# Stepwise mutation of a minibinder against peptide deformylase

The target is peptide deformylase: MAKLPILEFPDERLRTKAAPVDSVDDAVRQLVDDMFETMYAARGIGLAATQVDVHRRVIVMDISDDQSQPLVLINPEYTPLGEERQPMQEGCLSVPEYYAEVPRALRVRLKALDRDGQPYELEADGLLAHCIQHEHDHLEGVLFVDYLSALKRERVMKKMQKRHKLLQEA

The starting binder is a 68-residue miniprotein: RLSREELKELARELYRYAHLVPEEQRPKAYEIVRQVLELAKSQRIDNPSEVQRAFLKMMAENGIYFKF

Here is the predicted structure of the unmutated complex.
Amino acid sequence: MAKLPILEFPDERLRTKAAPVDSVDDAVRQLVDDMFETMYAARGIGLAATQVDVHRRVIVMDISDDQSQPLVLINPEYTPLGEERQPMQEGCLSVPEYYAEVPRALRVRLKALDRDGQPYELEADGLLAHCIQHEHDHLEGVLFVDYLSALKRERVMKKMQKRHKLLQEA
Amino acid sequence: RLSREELKELARELYRYAHLVPEEQRPKAYEIVRQVLELAKSQRIDNPSEVQRAFLKMMAENGIYFKF
């Protein structure tokens, strides 16, 4: 397993729409394992392959507090269940140190393939539903900052430019 | 009305969520769990979703976030 570099906003590769996985083979399983290591090391609860410059529809998540509930989403699709929405304060591994409230569907039905390529469904609510929707956006080239006003997005852009300049000068 | 057992299960879930936030924010998140559970007990809320929503709203009001 290896830690993969995480792309940071405003890197244009984050805007790439991911392609479906045709076959869940050993290369895809290696990607999944590398993505879990990357996510856990960064202390995130979700990660999409787009964020590590792999443009396939692969997501990993774990919303347990002890890394005991890893969840793999390959070729995920979700449908909101009802019209109720729930706001949460979102951070993202690709937009470090910036956080904003984003409302999303309270409940969703998820369909995906697991690590072995087997289809599964689940209904999610709360934090899990929110995470599914956040990570799925990454596969569409959408970031949570896209839901902010233009003024707030400009502030995020300036903050990220300053961060990247400081990291280069260190 | 939430039963004593439903409140225990809800508390377990809320403390689990609070643990997921960045380490420096975790003590405040735990305090918010305690406050929300006291509100649920005193107000006899009978909807677990309403308690969870109150928790997440208070988290957001305090700038406490998750790394999605």

Every structure and binding outcome here is a computed prediction, and none has been measured.

## Step 1: R53→N + F68→E

The predicted effect of R53→N + F68→E on binding is strongly unfavorable, and the starting design remains the incumbent, the best so far. In that design, binder R53 forms a salt bridge with target E84, while the terminal F68 nestles among target I45, E90, L127, H130, C131 and H134. The variant has no reliable bound structure. A carboxylate plausibly suits this partly hydrophobic pocket poorly, though the change at 53 may contribute.

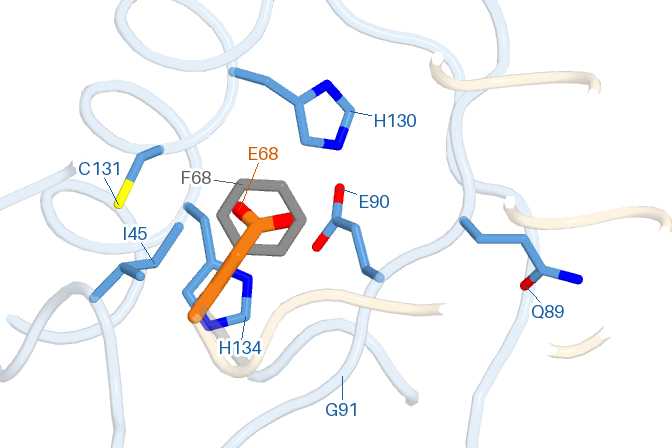
F68→E near target I45, E90, H130, C131 and H134, with the old side chain gray, the new one orange and target residues blue. Only one of the repeated predictions is pictured each time, with dashes for its possible hydrogen bonds; the text goes by what most predictions agree on, which may be fewer bonds.

## Step 2: R53→Q + F66→L

Once R53→Q + F66→L is made, the modelled interaction is severely undermined, with no dependable placement on the target. In the incumbent, F66 rests against target L127, and its backbone hydrogen-bonds to target Q89 and G91. Leucine has the same backbone groups but may position them less well without the ring. Glutamine at 53 also cannot form the salt bridge.

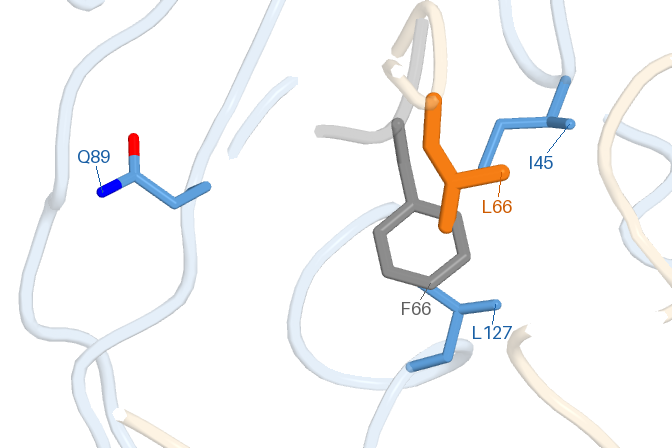
F66→L beside target I45, Q89 and L127.

## Step 3: R53→F + F66→Y

The R53→F + F66→Y variant is predicted to bind more weakly than the incumbent. Binder Y66 preserves the backbone bonds and the contact with target L127, and it also reaches target I45, which binder L20 stops touching. At 53, the salt bridge gives way to packing against target P87. Either loss could explain the decline.

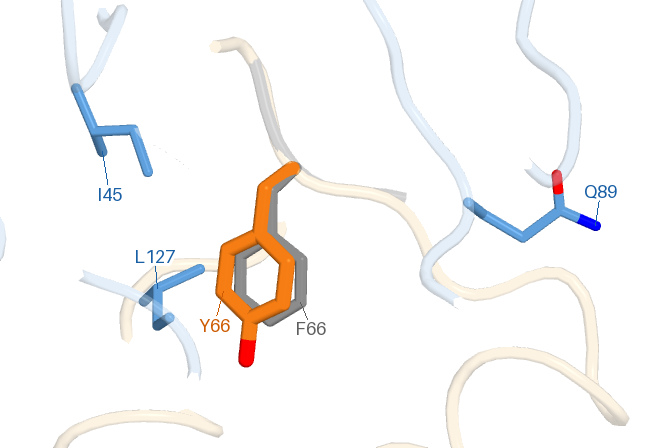
F66→Y with target I45, Q89 and L127.

## Step 4: H19→K + Y65→I

When H19→K + Y65→I is introduced, predicted binding declines. Binder K19 lies against target D65 as histidine did, while binder I65 keeps target Y99 but loses Q89. Binder F66 also drops its backbone bond to Q89, and L20 leaves target I45 and I63. New hydrogen bonds from binder S49 to target Q86 and binder R53 to the target P87 backbone apparently fail to compensate.

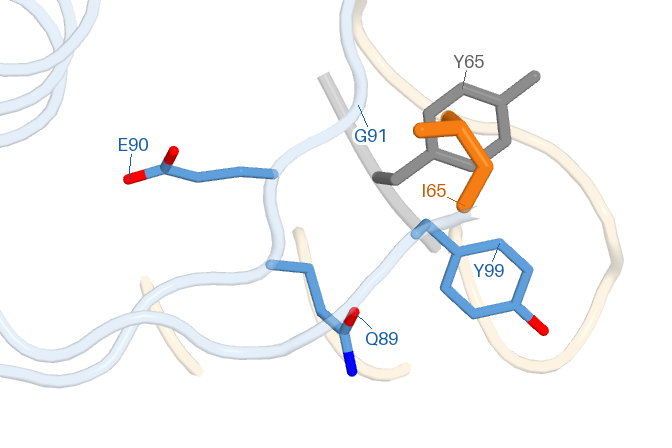
Y65→I near target Q89, G91 and Y99.

## Step 5: E6→Q + L56→F

Per the model, E6→Q + L56→F greatly enhances recognition of the target, and this variant becomes the incumbent. On the binder's third helix, L56 touches only target M88, whereas F56 spreads across Q86, M88 and L127. The broader ring probably covers this largely nonpolar patch better. Position 6 has no lasting target contact in either form, so F56 is the likelier cause, although it is not tested alone.

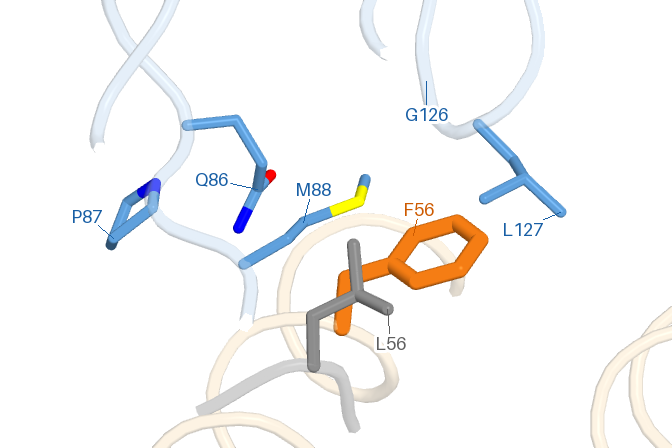
L56→F among target Q86, M88, G126 and L127.

## Step 6: E5→R + K67→R

With E5→R + K67→R, predicted affinity rises, and both mutations are carried forward. Binder R67 keeps the backbone pairing with target I45, gives up lysine's hydrogen bond to the target A42 backbone, and leans on target L93, as lysine did in the starting design. Position 5 stays out of steady contact. These small differences do not clearly explain the gain.

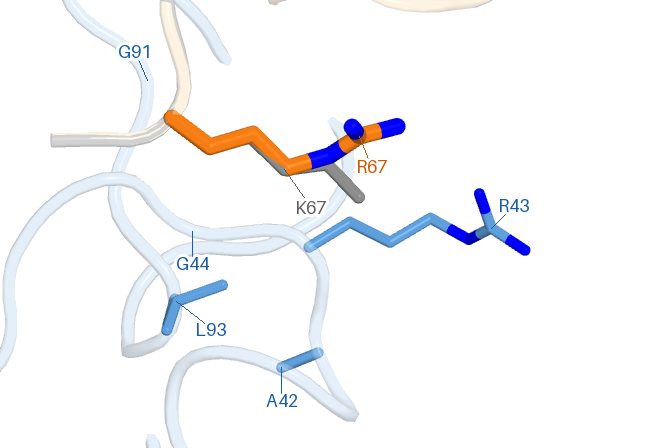
K67→R alongside target A42, R43 and L93.

## Step 7: Y65→H + F66→M

The computed effect of Y65→H + F66→M is heavily unfavorable, leaving no trustworthy complex. In the incumbent's terminal loop, Y65 lies against target Q89, G91 and Y99, and F66 against target L127. A smaller, more polar ring followed by a flexible chain may support the loop's backbone bonds too poorly.

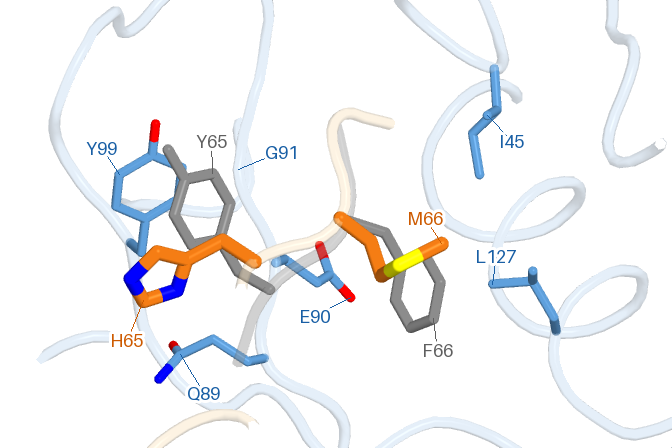
Y65→H and F66→M near target I45, Q89, Y99 and L127.

## Step 8: R16→M + F68→K

Once R16→M + F68→K is made, the predicted interaction is badly weakened, and the binder finds no convincing position. On the first helix, R16 normally sits against target D65, whose negative charge methionine cannot complement. At 68, a charged side chain again replaces the ring. Together with step 1, this suggests that the pocket favors neither charge, though both steps include a second mutation.

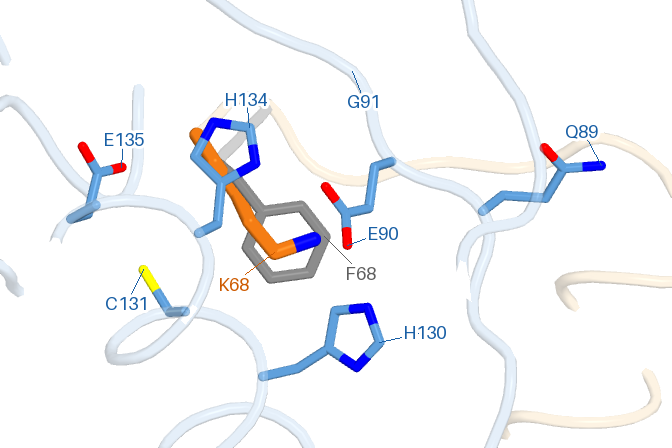
F68→K near target E90, H130, C131, H134 and E135.

## Step 9: F56→Y + F68→Q

The F56→Y + F68→Q variant is a much weaker predicted binder than the incumbent. Binder Q68 keeps the backbone bond to target G91 and adds one to H134, but loses packing with E90, L127 and H130. Binder Y56 retains M88 and hydrogen-bonds to the target L127 backbone, yet no longer packs against Q86 or L127. Binder F66 also loses its bond to target Q89. The new polar contacts seem a poor exchange for snug aromatic packing.

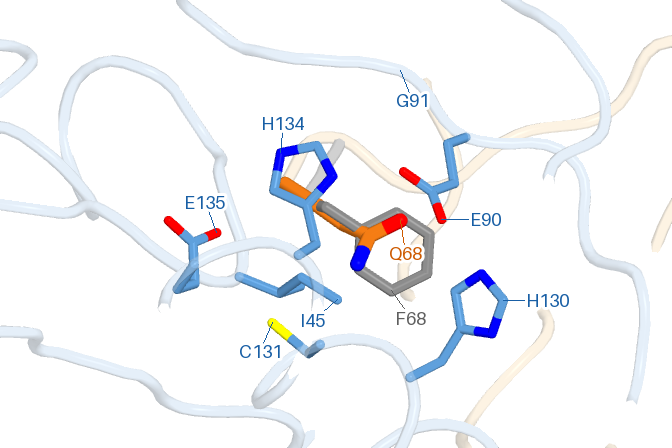
F68→Q among target I45, G91, H130, C131 and H134.

## Step 10: R53→K + Y65→F

When R53→K + Y65→F is introduced, modelled binding holds steady, and the incumbent stays. Binder R53 by now rests on target L106. Lysine keeps that contact, restores the salt bridge to target E84 and bonds through its backbone to Q86. Binder F65 retains target Q89 and Y99 but not G91. Unless the two effects cancel, the salt bridge adds little and tyrosine's hydroxyl is dispensable.

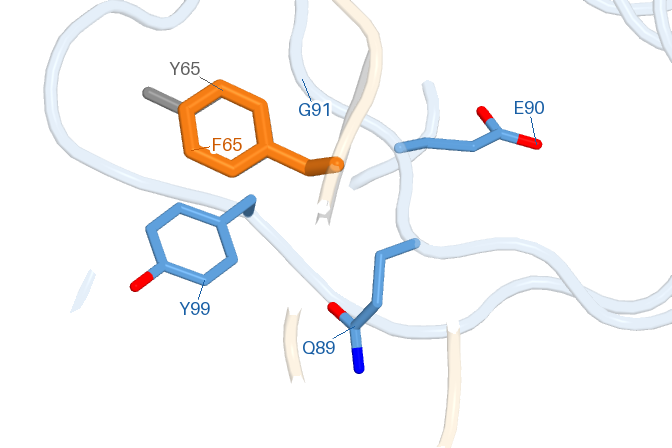
Y65→F beside target Q89, G91 and Y99.

## Step 11: L20→Y + Y65→N

According to the model, L20→Y + Y65→N sharply impairs recognition. Binder L20 fits against target I45, I63 and D65, whereas the bulkier tyrosine meets I63, S64 and L127. Binder N65 holds only target Y99. Farther away, binder F56 loses target Q86 and binder A60 loses its backbone bond to Q89. Despite some new loop contacts, the binder appears to sit less well overall.

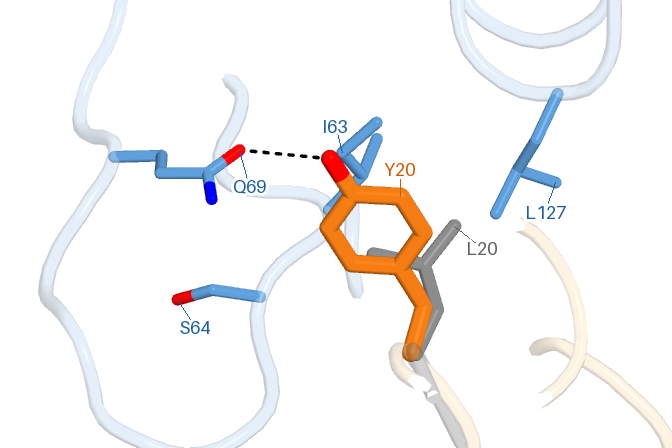
L20→Y near target I63, S64, Q69 and L127, with the old binder superimposed on the new pose.

## Step 12: L37→I + S42→A

With L37→I + S42→A, predicted affinity roughly matches the incumbent's, and neither mutation is kept. Both positions lie on the binder's second helix and make no persistent target contact before or after. Conservative changes here probably leave the binding surface undisturbed.

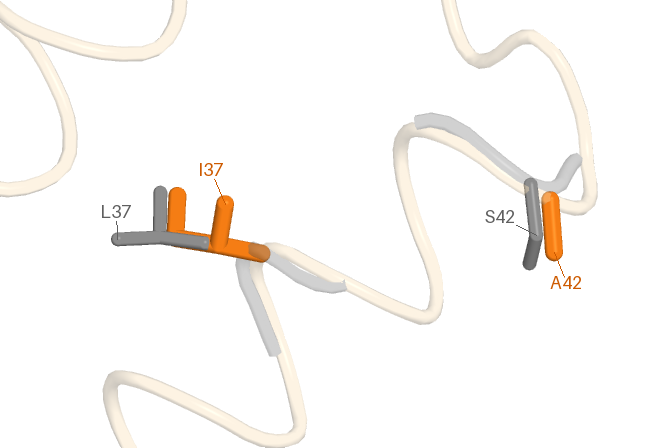
L37→I and S42→A, with no target residue close enough to draw.

## Step 13: R16→W + Y65→I

The predicted effect of R16→W + Y65→I is very unfavorable, and no credible bound arrangement emerges. Tryptophan puts a bulky, neutral ring where arginine meets target D65, while isoleucine removes the ring lying over target Q89, G91 and Y99. Binder I65 still allowed a complex in step 4, which casts suspicion on W16, although the surrounding sequence differs.

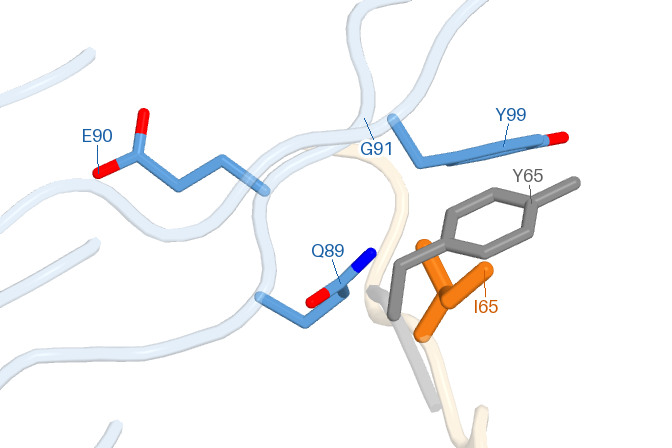
Y65→I next to target Q89, G91 and Y99.

## Step 14: Y17→Q + R53→V

Once Y17→Q + R53→V is made, the computed interaction weakens. Binder Y17 presses against target L127, which glutamine only grazes. Binder V53 loses target L106 and merely brushes Q86. Binder R16 gains a hydrogen bond to the target I63 backbone, but the reduced packing seems to outweigh it.

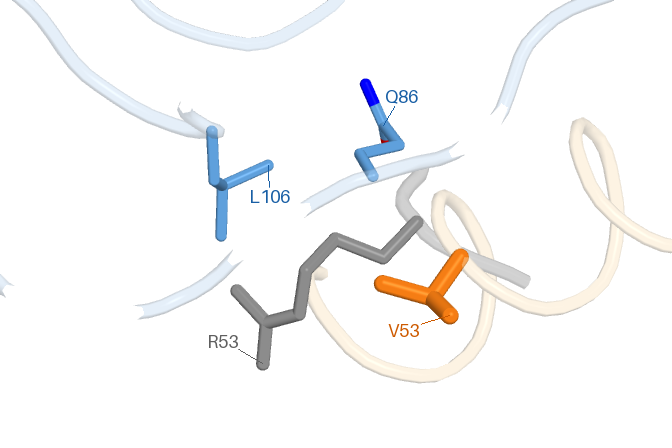
R53→V near target Q86 and L106.

## Step 15: Y17→F + F66→M

The Y17→F + F66→M variant is expected to bind far more weakly than the incumbent, and its placement is unresolved. Both original binder residues contact target L127. Position 17 loses only a hydroxyl, while 66 loses its ring. Since the variants in steps 2 and 7 also lack that ring and a settled structure, M66 is the stronger suspect.

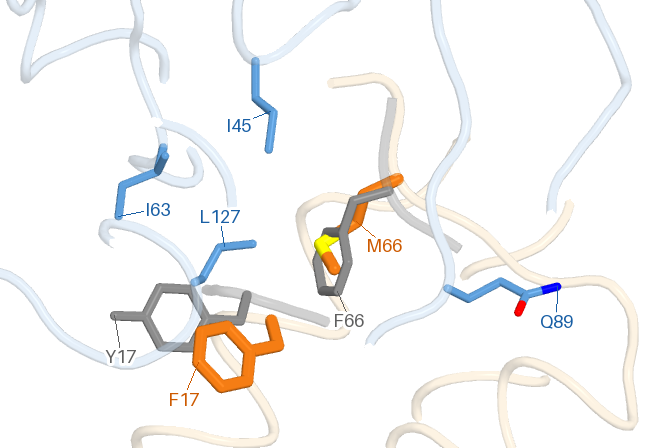
Y17→F and F66→M around target I45, I63, Q89 and L127.

## Step 16: R53→V + A60→S

When R53→V + A60→S is introduced, predicted binding improves, giving a new incumbent. Binder S60 retains alanine's packing on target M88 and backbone bond to Q89, and adds a hydrogen bond to target E101. A small hydroxyl suits a nearby carboxylate while demanding little space. This time binder V53 keeps the contact with target L106. Step 14 shares V53, so the contrast points to gaining S60, retaining Y17, or both.

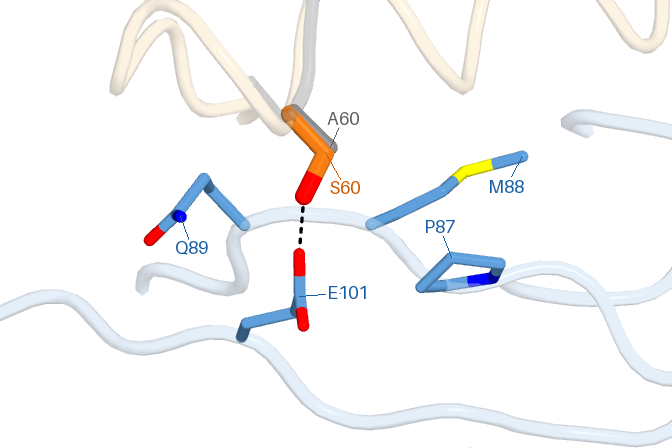
A60→S beside target M88, Q89 and E101.

## Step 17: H19→R + V33→A

Per the model, H19→R + V33→A leaves recognition about the same, so the incumbent stands. Binder R19 stays against target D65 and adds a salt bridge, while position 33 has no regular target contact. Salt bridges exposed to water often yield little net benefit, which may be the case here.

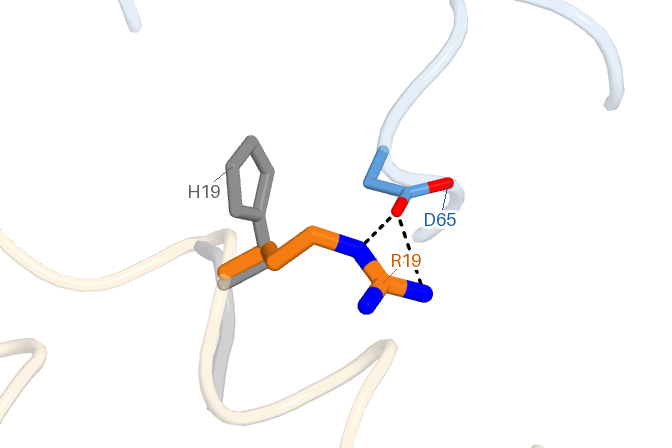
H19→R with target D65.

## Step 18: V33→A + G63→K

With V33→A + G63→K, modelled affinity is essentially level with the incumbent's, and the pair is not adopted. Binder A33 again stays clear of the target. In the binder's loop, K63 only skims target Q89 and Y99, as glycine does. Binder S60 gains a further hydrogen bond to Q89 without evident benefit.

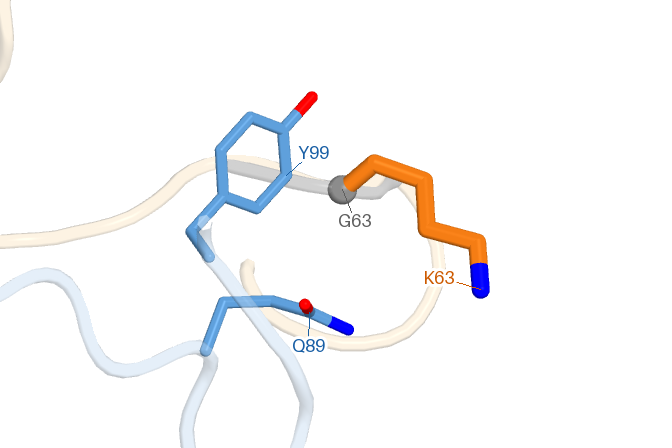
G63→K near target Q89 and Y99.

## Step 19: L7→I + G63→K

The predicted effect of L7→I + G63→K is neutral, and the incumbent is retained. Binder position 7 makes no sustained target contact with either side chain. Binder K63 now settles against target Y99, but this peripheral contact apparently matters little.

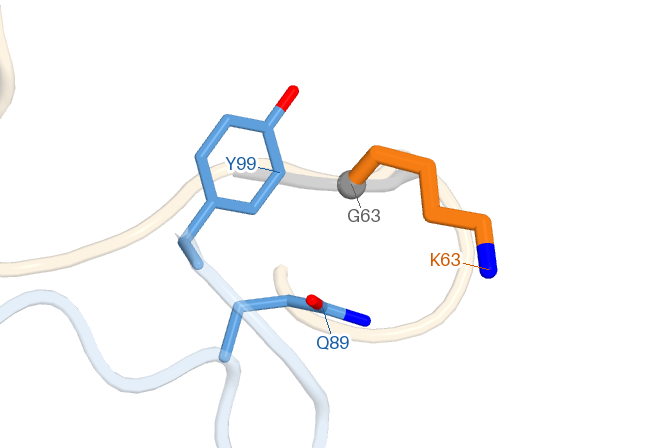
G63→K alongside target Q89 and Y99.

## The resulting design

The best design comes from step 16: RLSRRQLKELARELYRYAHLVPEEQRPKAYEIVRQVLELAKSQRIDNPSEVQVAFFKMMSENGIYFRF

It carries E5→R + E6→Q + R53→V + L56→F + A60→S + K67→R. Its modelled interface is confident, and it is predicted to bind far better than the starting design.

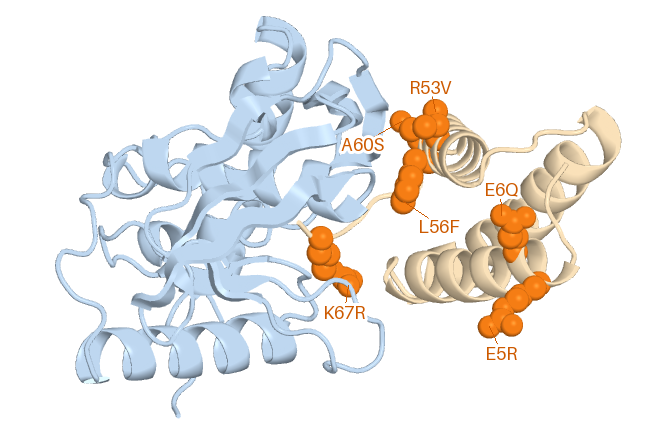
The final complex, with the target pale blue, the binder pale orange and side chains that differ from the start as orange spheres.

## What this target wants from a binder

The predictions favor an aromatic terminal loop whose backbone pairs with target I45, Q89 and G91. Binder 68 suits phenylalanine, in the pocket lined by target I45, L127, H130, C131 and H134. Binder 66 favors phenylalanine against target L127, and 65 favors tyrosine or phenylalanine over target Q89 and Y99. Arginine at 67 accompanies a gain.

On the third helix, the predictions favor F56 across target Q86, M88 and L127, and a small hydrogen-bonding residue, S60, near target E101. Position 53 accommodates valine, arginine or lysine against target L106. On the first helix, they support keeping R16 by target D65, Y17 on target L127 and L20 against target I45 and I63.

Mutations to avoid are charged or polar residues at binder 68, loss of the rings at 17, 65 or 66, and extra bulk at 20. Added salt bridges and conservative changes away from the interface bring little predicted benefit. Because every step pairs two mutations, these preferences remain inferences about each position's contribution.